# Side-chain chemistry at the interface of an antibody Fv and a DUF2732 family protein

The site posed a problem of mixed chemistry. Two helical stretches presented nonpolar side chains among polar ones, with a loop and a cluster of acidic residues between them. A binder had to cover the hydrophobic surface while accommodating the neighbouring charges and hydrogen-bonding groups.

The target was a DUF2732 family protein, or possibly one domain of it: MTSNIELRNSANTKLTYARAIINTILNSAILDNEDIENTLEAALKLIEKANDNVAQINIEVPNA

The starting binder was an antibody Fv: VH: QVQLKESGPGLVAPSQSLSITCTVSGLSLTEYNINWVRQPPGKGLEWLGMINTKGKTVYNSTLKSRLSISKDNSKSQIFLKMNSLQTIDDARYYCVRSDKYIPILDYWGQGTLVTVSA VL: QAVVTQESALTTSPGETVTLTCRSSTGAVTERDFANWVQEKPDHLFTGLIGATSIRIPGVPARFSGSLIGDKAALTITGAQTEDEAIYFCALLFKDELVFGGGTKLTVL

Structure prediction before any mutation:
Amino acid sequence: MTSNIELRNSANTKLTYARAIINTILNSAILDNEDIENTLEAALKLIEKANDNVAQINIEVPNA
Amino acid sequence: QVQLKESGPGLVAPSQSLSITCTVSGLSLTEYNINWVRQPPGKGLEWLGMINTKGKTVYNSTLKSRLSISKDNSKSQIFLKMNSLQTIDDARYYCVRSDKYIPILDYWGQGTLVTVSA
Amino acid sequence: QAVVTQESALTTSPGETVTLTCRSSTGAVTERDFANWVQEKPDHLFTGLIGATSIRIPGVPARFSGSLIGDKAALTITGAQTEDEAIYFCALLFKDELVFGGGTKLTVL
Repeated sequence: MTSNIELRNSANTKLTYARAIINTILNSAILDNEDIENTLEAALKLIEKANDNVAQINIEVPNA
Repeated sequence: QVQLKESGPGLVAPSQSLSITCTVSGLSLTEYNINWVRQPPGKGLEWLGMINTKGKTVYNSTLKSRLSISKDNSKSQIFLKMNSLQTIDDARYYCVRSDKYIPILDYWGQGTLVTVSA
Repeated sequence: QAVVTQESALTTSPGETVTLTCRSSTGAVTERDFANWVQEKPDHLFTGLIGATSIRIPGVPARFSGSLIGDKAALTITGAQTEDEAIYFCALLFKDELVFGGGTKLTVL
């Protein structure tokens, strides 16, 4: 079972990579529309996987 | 295991052209970009250019008129051609892998030494 | 043309934390400059450490971290080792072109 810390770290890594991909699009002069679409899709997939990691985090709350 | 290996002529006469081949293994040229970088003896690093997965190139603007980068995906080879060499082009030349989407210089070749002399 | 500036030399001791910096002539360094850090060891052995400011390349020891500090990119080595004695280059991206700094010689005594 993946720990909450491992899930958080995995999500953060994916989001860091997705931000870097988006910044590449914002800075690049050589990407055509197809390149931009494919690159955005790669970033979106990373964001979706990061959301999946967060959704698996189990918050242990004492019964009150 | 990712490996990049440069092969070049060693010695080049002034005003002649340089051709260097980078042979890669453990990676596909349809998935990674390849950069060329050089280091003159006792000096720092200079980026020369990059070829992306679709064959599009970007060159160091100060050298662009003398450079050509191409590749053959099926042979896992990338080619650097530089025209009109002078002694200022003495350097160790490297091919360097970078991510398809992000300019991260991760794996470096061993480099090949090029000397411009009569 | 943009100039990337690094300390020419720094000295540290084993176990100490040391920070190398990377400055741009065009202004503050941001994540859009995609700072890369590369290590050079004898003989001409180059190893990528960090890219896109803070992304550690797989296999690089965890003591190496990248960040932005003030207006500069920074490479921090937390708990320096004697084998970290090397030359460290940074590179920044300007309009699709990478520009290297002059390199920092790190001595570990």

Binder residues are prefixed HC (heavy chain) or LC (light chain), and unprefixed residues belong to the target. Numbering is sequential along each chain, without an antibody scheme. Structures and binding outcomes alike were predicted in silico from a model of the interface, not measured. Each step was made on the running best and compared with it.

## The first helix and the acidic cluster

Step 1 introduced LC Phe34Trp in CDR-L1, where the phenylalanine had rested against Ala20, Asn23 and Thr24. For binding the target, the mutation was predicted to be strongly detrimental. The variant could not be placed with confidence, possibly because the larger indole did not fit so close to the helix.

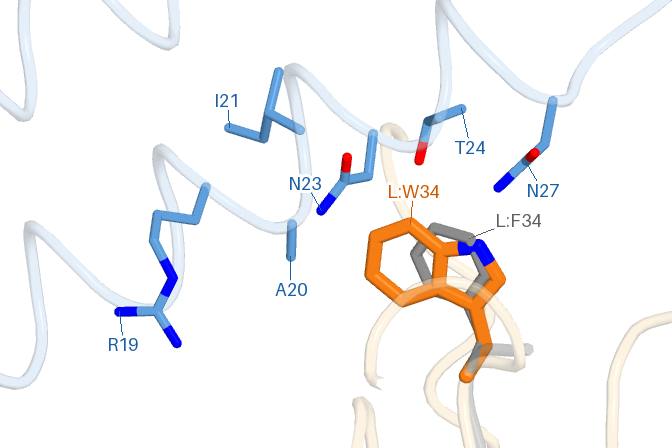
LC Phe34Trp near Ala20, Asn23 and Thr24, with the old side chain gray, the new one orange and target residues blue. Only one of the repeated predictions is pictured each time, with dashes for its possible hydrogen bonds; a bond that most other predictions lack is treated as absent in the text.

Step 2 combined HC Lys54Arg, HC Tyr101Ala and LC Asp96Gln. The lysine had formed salt bridges with Asp32, Glu34 and Asp35, the tyrosine had covered Ile21, Thr39 and Ala42, and the aspartate had engaged Ser28 and the Ala29 backbone. In this variant, the predicted interaction was greatly weakened. No reliable binding geometry emerged. Removing the aromatic ring was a plausible cause, but no mutation was isolated.

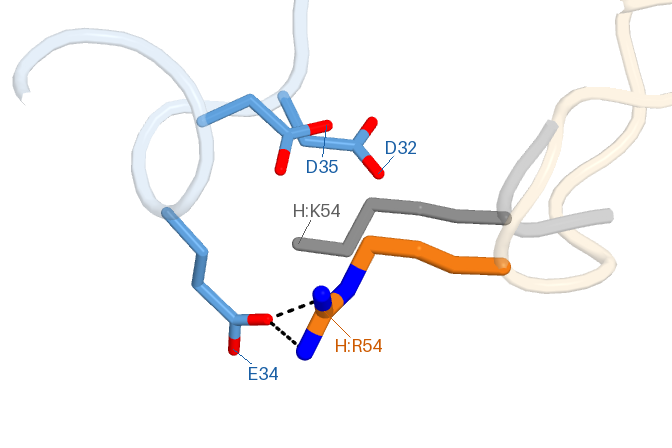
HC Lys54Arg beside Asp32, Glu34 and Asp35.

Step 3 made LC Leu93Val at a CDR-L3 position with no persistent target contact. With this mutation, the complex was expected to be more stable, and the variant became the running best. The valine made no persistent contact either, while LC Arg32 lost its backbone hydrogen bond to Asn27 and LC Phe34 its packing on Ala20. These contacts did not explain the gain, which may have arisen from the shape of the binder's loop.

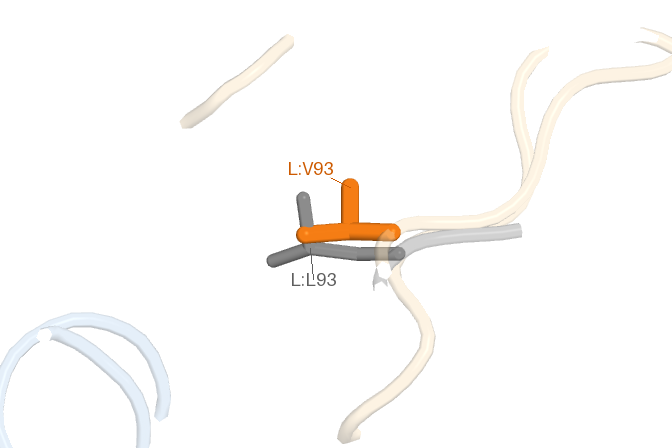
LC Leu93Val, with no target residue near enough to be drawn.

Step 4 brought together HC Lys54Arg, HC Val58Pro and LC Phe34Leu. At this point the lysine paired with Glu34, the valine touched Ile30, and the phenylalanine lay against Asn23, Thr24 and Asn27. Predicted binding was better than that of the running best, and all three mutations were carried forward.

The arginine reached Asp32, Glu34 and Asp35, the proline stayed on Ile30, and the leucine fitted against Ala20, Asn23 and Thr24. HC Pro103 now touched Thr24, and the backbones of LC Arg32 and LC Val93 hydrogen-bonded to Asn27. A smaller side chain at LC 34 may have let the helix sit closer, although the credit could not be divided.

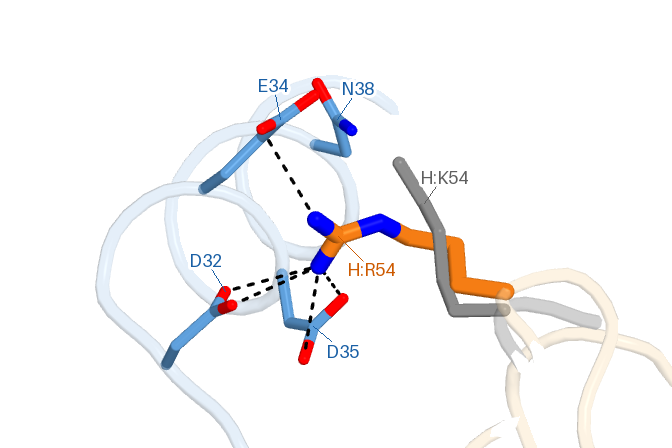
HC Lys54Arg among Asp32, Glu34, Asp35 and Asn38.

Step 5, HC Arg54Gly, removed the CDR-H2 side chain that spanned the acidic cluster. The modelled interaction was essentially unaffected, and the arginine was retained. Glycine made no lasting contact, so these salt bridges apparently contributed little. Exposed ion pairs compete with water, and HC Lys56 also offered a positive charge to the cluster.

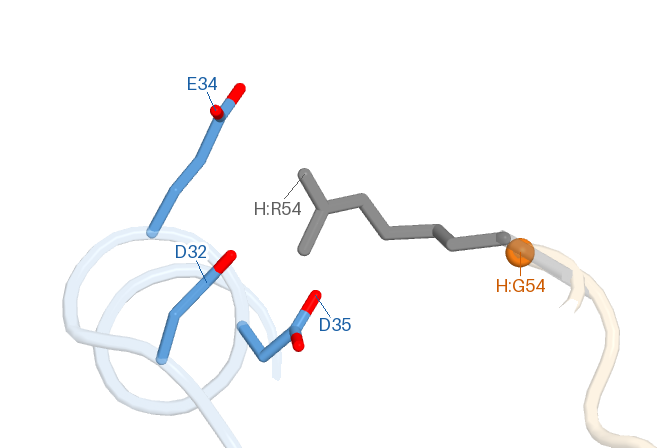
HC Arg54Gly beside Asp32, Glu34 and Asp35.

Step 6 made HC Ile102Met in CDR-H3, where the isoleucine packed against Ala20 and Ile21. The modelled complex appeared about as stable as the running best, which stood. Methionine kept those contacts and extended to Tyr17, suggesting that either hydrophobic side chain covered this patch adequately.

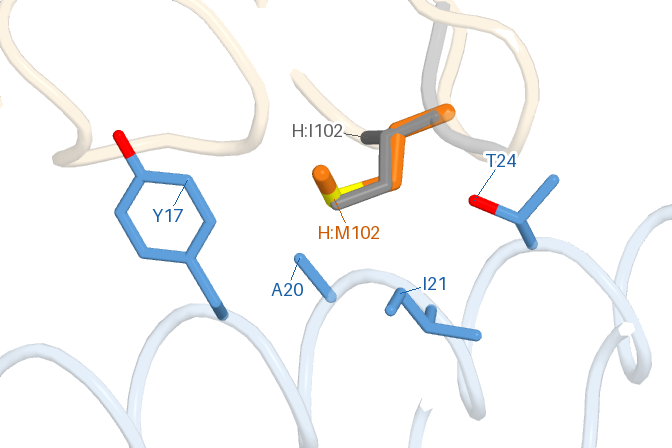
HC Ile102Met near Tyr17, Ala20, Ile21 and Thr24.

## The connecting loop and its helical flank

Step 7 combined HC Asp99Lys, LC Arg32Asn and LC Asp96Leu. HC Asp99 had no steady contact, and LC Arg32 lay along Asn23 and Leu26. LC Asp96 hydrogen-bonded to Ser28 and to the backbone at Asn27, Ala29 and Ile30. The combination was predicted to be highly detrimental to binding.

The lysine only grazed Tyr17, the asparagine kept just a backbone bond to Asn27, and the leucine touched Leu31. HC Lys56 and HC Pro58 shifted from Ile30 to Leu31. Losing the aspartate's hydrogen bonds may have displaced the target loop, though the other mutations could have contributed.

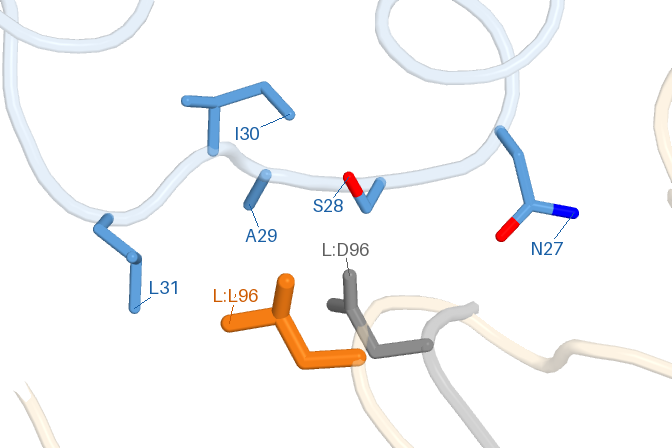
LC Asp96Leu beside the target segment from Asn27 to Leu31.

Step 8 introduced LC Ile55Leu in CDR-L2, where the isoleucine contacted Thr16 and Tyr17. The predicted interaction was preserved, and the running best was unchanged. Leucine additionally reached Thr13, while some contacts elsewhere lapsed, including a hydrogen bond from HC Lys56 to the Ile30 backbone. This edge of the site seemed indifferent to side-chain branching.

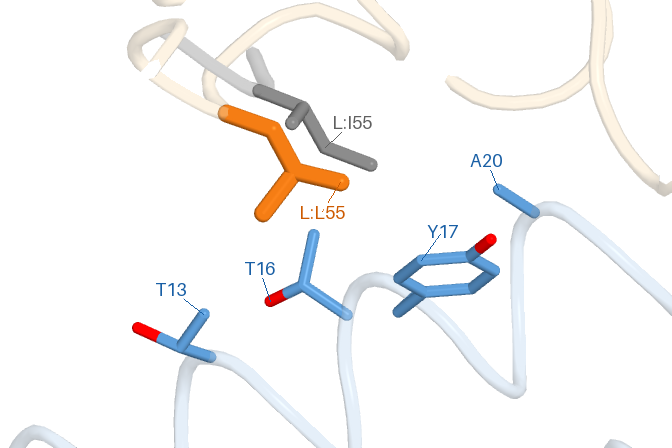
LC Ile55Leu near Thr13, Thr16, Tyr17 and Ala20.

Step 9 made LC Asp96Lys alone, replacing the aspartate that hydrogen-bonded along the target loop. The resulting complex was expected to be less stable, and the mutation was dropped. Lysine lay against Ser28, Ile30 and Leu31 without those bonds, and HC Lys56 and HC Pro58 lost their hold on Ile30. A short carboxylate can accept hydrogen bonds from backbone amides and a serine hydroxyl, whereas a lysine side chain cannot, which probably accounted for the loss.

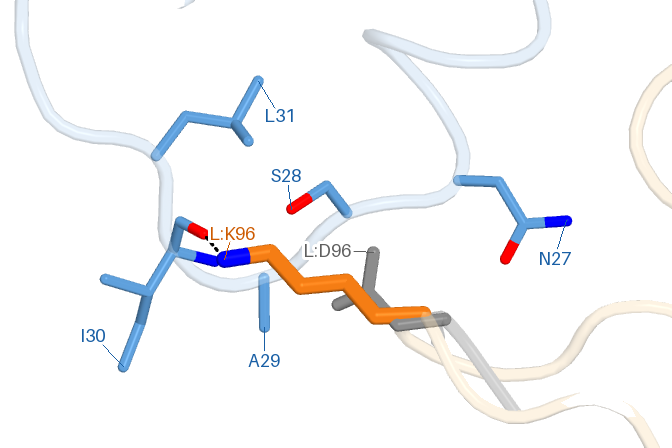
LC Asp96Lys alongside Asn27, Ser28, Ala29, Ile30 and Leu31.

Step 10, LC Glu31Asp, shortened the CDR-L1 side chain that paired with Arg19. Computed binding was on par with that of the running best, so the glutamate stayed. Aspartate formed the same salt bridge, presumably because the flexible arginine could accommodate either length.

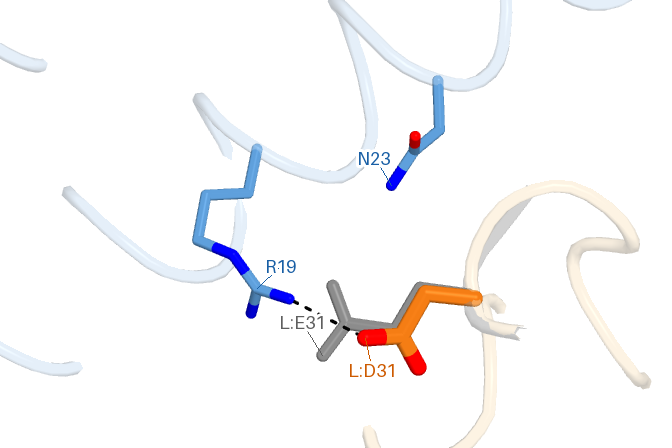
LC Glu31Asp near Arg19 and Asn23.

Step 11 combined LC Ile55Leu, LC Val93Thr and LC Asp96Phe. The original residues had, respectively, touched Thr16 and Tyr17, bonded to Asn27 through the backbone, and held the target loop. The predicted interaction suffered badly. Leucine and threonine kept their predecessors' contacts, but phenylalanine merely leaned on Ile30. With the leucine already tolerated alone, the lost loop hydrogen bonds were the likeliest cause, although an effect of the threonine could not be excluded.

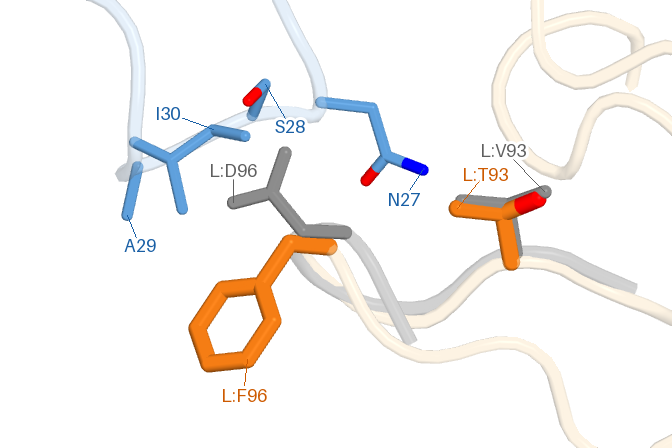
LC Asp96Phe and LC Val93Thr near Asn27, Ser28, Ala29 and Ile30.

## The helical face and the heavy-chain contacts

Step 12 introduced HC Arg54Trp, HC Asp99Phe and LC Leu34Tyr. The arginine had bridged the acidic cluster, the aspartate had lacked a steady partner, and the leucine had fitted against Ala20, Asn23 and Thr24. The modelled complex appeared far less stable than the running best.

Tryptophan lay on Leu31 and Asp35, phenylalanine scarcely reached Tyr17, and tyrosine gained hydrogen bonds to Ala20 and Thr24. HC Pro103 lost Thr24, and LC Val93 lost Asn27. Crowding at LC 34 would agree with step 1, but any of the three bulky replacements could have been responsible.

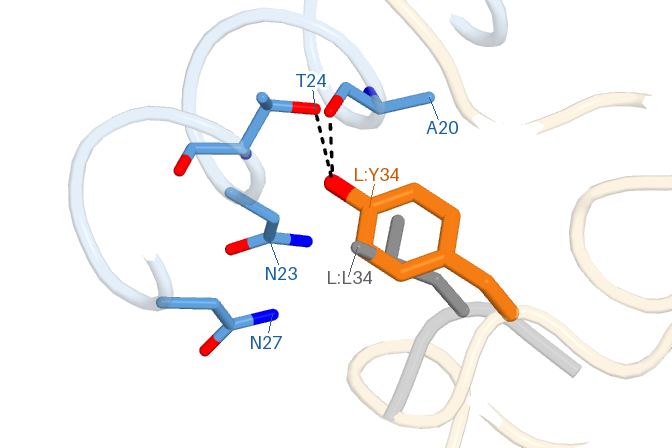
LC Leu34Tyr against Ala20, Asn23, Thr24 and Asn27.

Step 13 combined HC Lys56Ala, HC Asp99Trp and HC Ile102Lys. The lysine had engaged Asp32, Asp35 and the Ile30 backbone, the aspartate had no regular contact, and the isoleucine had covered Ala20 and Ile21. Together, the mutations were predicted to be severely detrimental. The model found no dependable arrangement of the complex. Placing a charge on a hydrophobic patch and removing salt bridges were both plausible costs, but neither was tested separately.

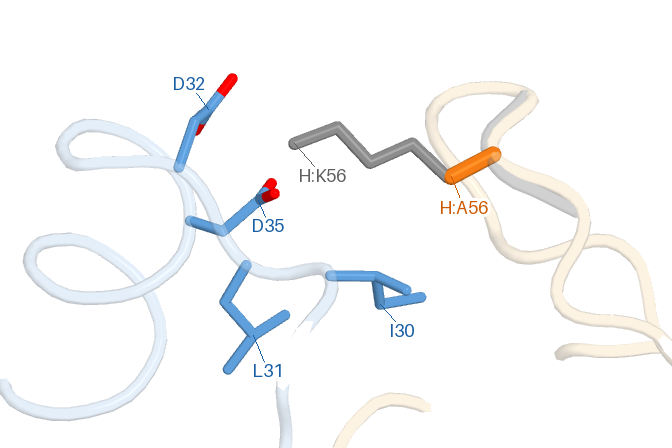
HC Lys56Ala near Ile30, Leu31, Asp32 and Asp35, with the variant laid onto the earlier design's pose.

## Light-chain contacts along the helix and loop

Step 14 made LC Arg32Ile in CDR-L1. The arginine had packed on Asn23 and Leu26 without forming a salt bridge, and its backbone had bonded to Asn27. The predicted interaction was strengthened, and this variant became the running best. Isoleucine kept those contacts and added packing on Asn27, while LC Lys95 gained a hydrogen bond to the Leu26 backbone. The position seemed to need nonpolar surface, which isoleucine supplied without an unpaired charge.

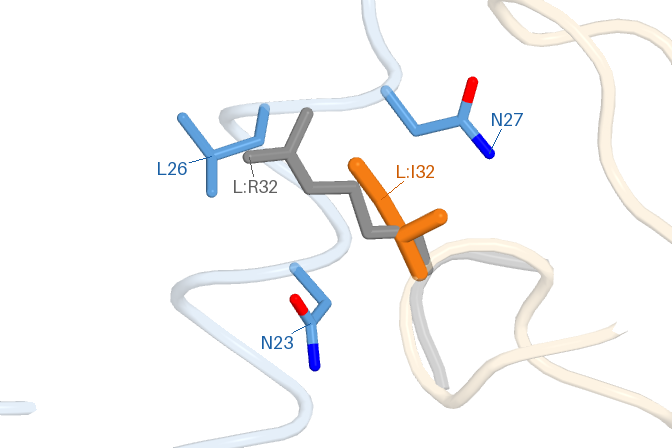
LC Arg32Ile beside Asn23, Leu26 and Asn27.

Step 15 introduced LC Ile55Met at the contact with Thr16 and Tyr17. The complex was expected to be about as stable as before, and isoleucine was kept. Methionine touched the same residues, again suggesting a loose requirement for hydrophobic shape.

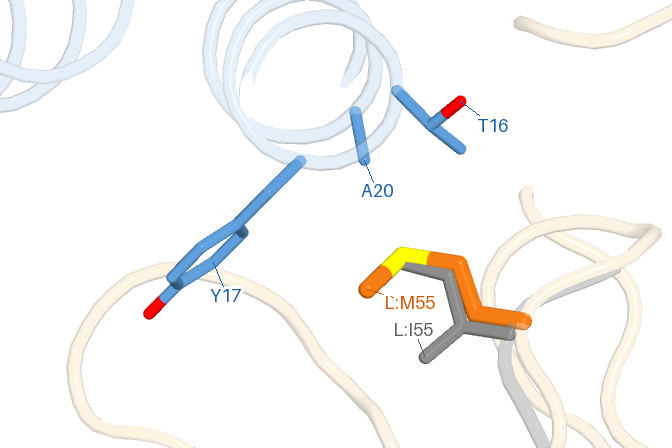
LC Ile55Met near Thr16, Tyr17 and Ala20.

Step 16, LC Ile32Pro, replaced the side chain that lay across Asn23, Leu26 and Asn27. Predicted binding was worse than that of the running best, which was retained. Proline kept the backbone bond to Asn27 but packed only on Asn23, and LC Lys95 lost its own backbone bond to Asn27. The ring was probably too compact to reach Leu26, and it may also have constrained the binder's loop.

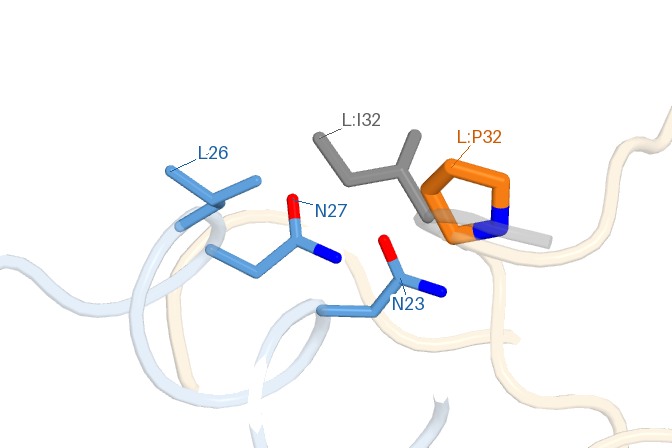
LC Ile32Pro beside Asn23, Leu26 and Asn27.

Step 17 repeated LC Glu31Asp, opposite Arg19, now with LC Ile32 next door. The computed interaction was again essentially unaffected, and the glutamate remained. The salt bridge persisted, so either acid appeared to serve in this background too.

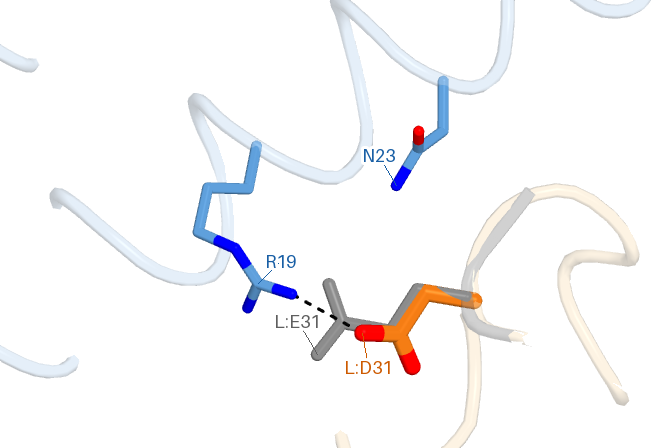
LC Glu31Asp with Arg19 and Asn23.

Step 18 combined HC Ile102Gln, LC Lys95His and LC Asp96Ser. The isoleucine had covered Ala20 and Ile21, the lysine had engaged Leu26, Asn27 and Ser28, and the aspartate had held the target loop. The modelled complex appeared much less stable than the running best.

Glutamine touched only Ala20, and histidine kept only a backbone bond to Asn27. Serine still bonded to Asn27 and Ser28 but no longer to Ala29 or Ile30. Thinner contact at all three positions probably added up, though their shares were unresolved.

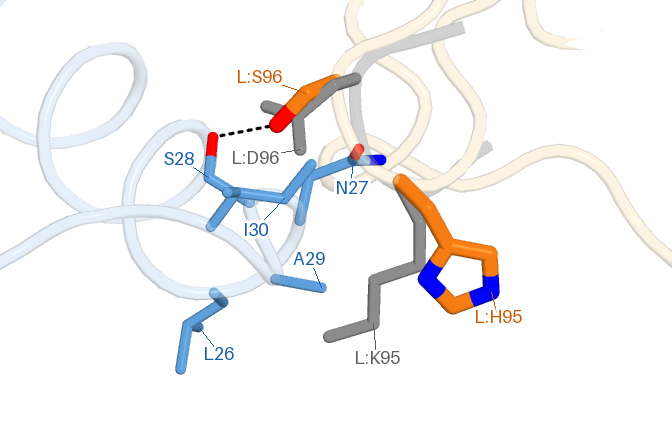
LC Asp96Ser and LC Lys95His beside the target segment from Leu26 to Ile30.

## The interface as a whole

The best design came from step 14 and carried HC Lys54Arg, HC Val58Pro, LC Arg32Ile, LC Phe34Leu and LC Leu93Val. It was predicted to bind far better than the starting Fv, with moderate confidence in the modelled interface.

Its sequence was: VH: QVQLKESGPGLVAPSQSLSITCTVSGLSLTEYNINWVRQPPGKGLEWLGMINTRGKTPYNSTLKSRLSISKDNSKSQIFLKMNSLQTIDDARYYCVRSDKYIPILDYWGQGTLVTVSA VL: QAVVTQESALTTSPGETVTLTCRSSTGAVTEIDLANWVQEKPDHLFTGLIGATSIRIPGVPARFSGSLIGDKAALTITGAQTEDEAIYFCALVFKDELVFGGGTKLTVL

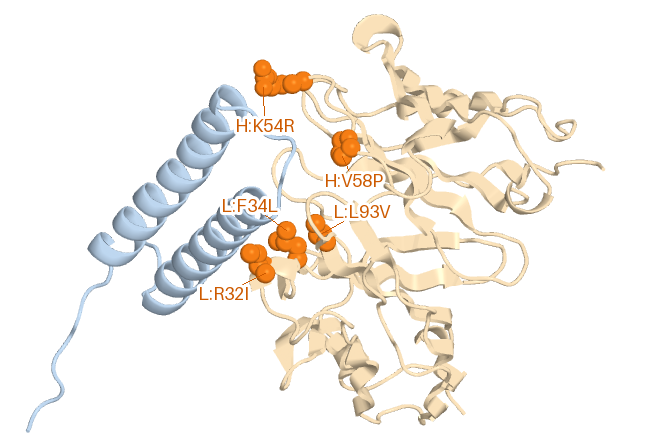
The final complex, with the target pale blue, the binder pale orange and side chains that differ from the start shown as orange spheres.

The predictions favored a short hydrogen-bond acceptor against the Ser28 to Ile30 loop. Aspartate filled this role at LC 96, supported by LC Lys95 at Leu26 and Asn27. Every variant that replaced the aspartate fared worse, although only lysine was tried alone.

Along the first helix, they favored medium-sized aliphatic side chains: isoleucine at LC 32, leucine at LC 34, and isoleucine or methionine at HC 102. HC Tyr101 covered Ile21, Thr39 and Ala42, and HC Lys56 paired with Asp32 and Asp35, but neither was tested alone. There was more latitude at the edges, where LC 55 accepted isoleucine, leucine or methionine, LC 31 took either acid, and the HC 54 salt bridges appeared dispensable. Valine was preferred to leucine at LC 93 despite making no side-chain contact.

The predictions argued against tryptophan at LC 34, proline or arginine at LC 32, and lysine at LC 96. Tyrosine at LC 34, polar residues at HC 102 and large residues at HC 99 were also suspect, though only from combined mutations.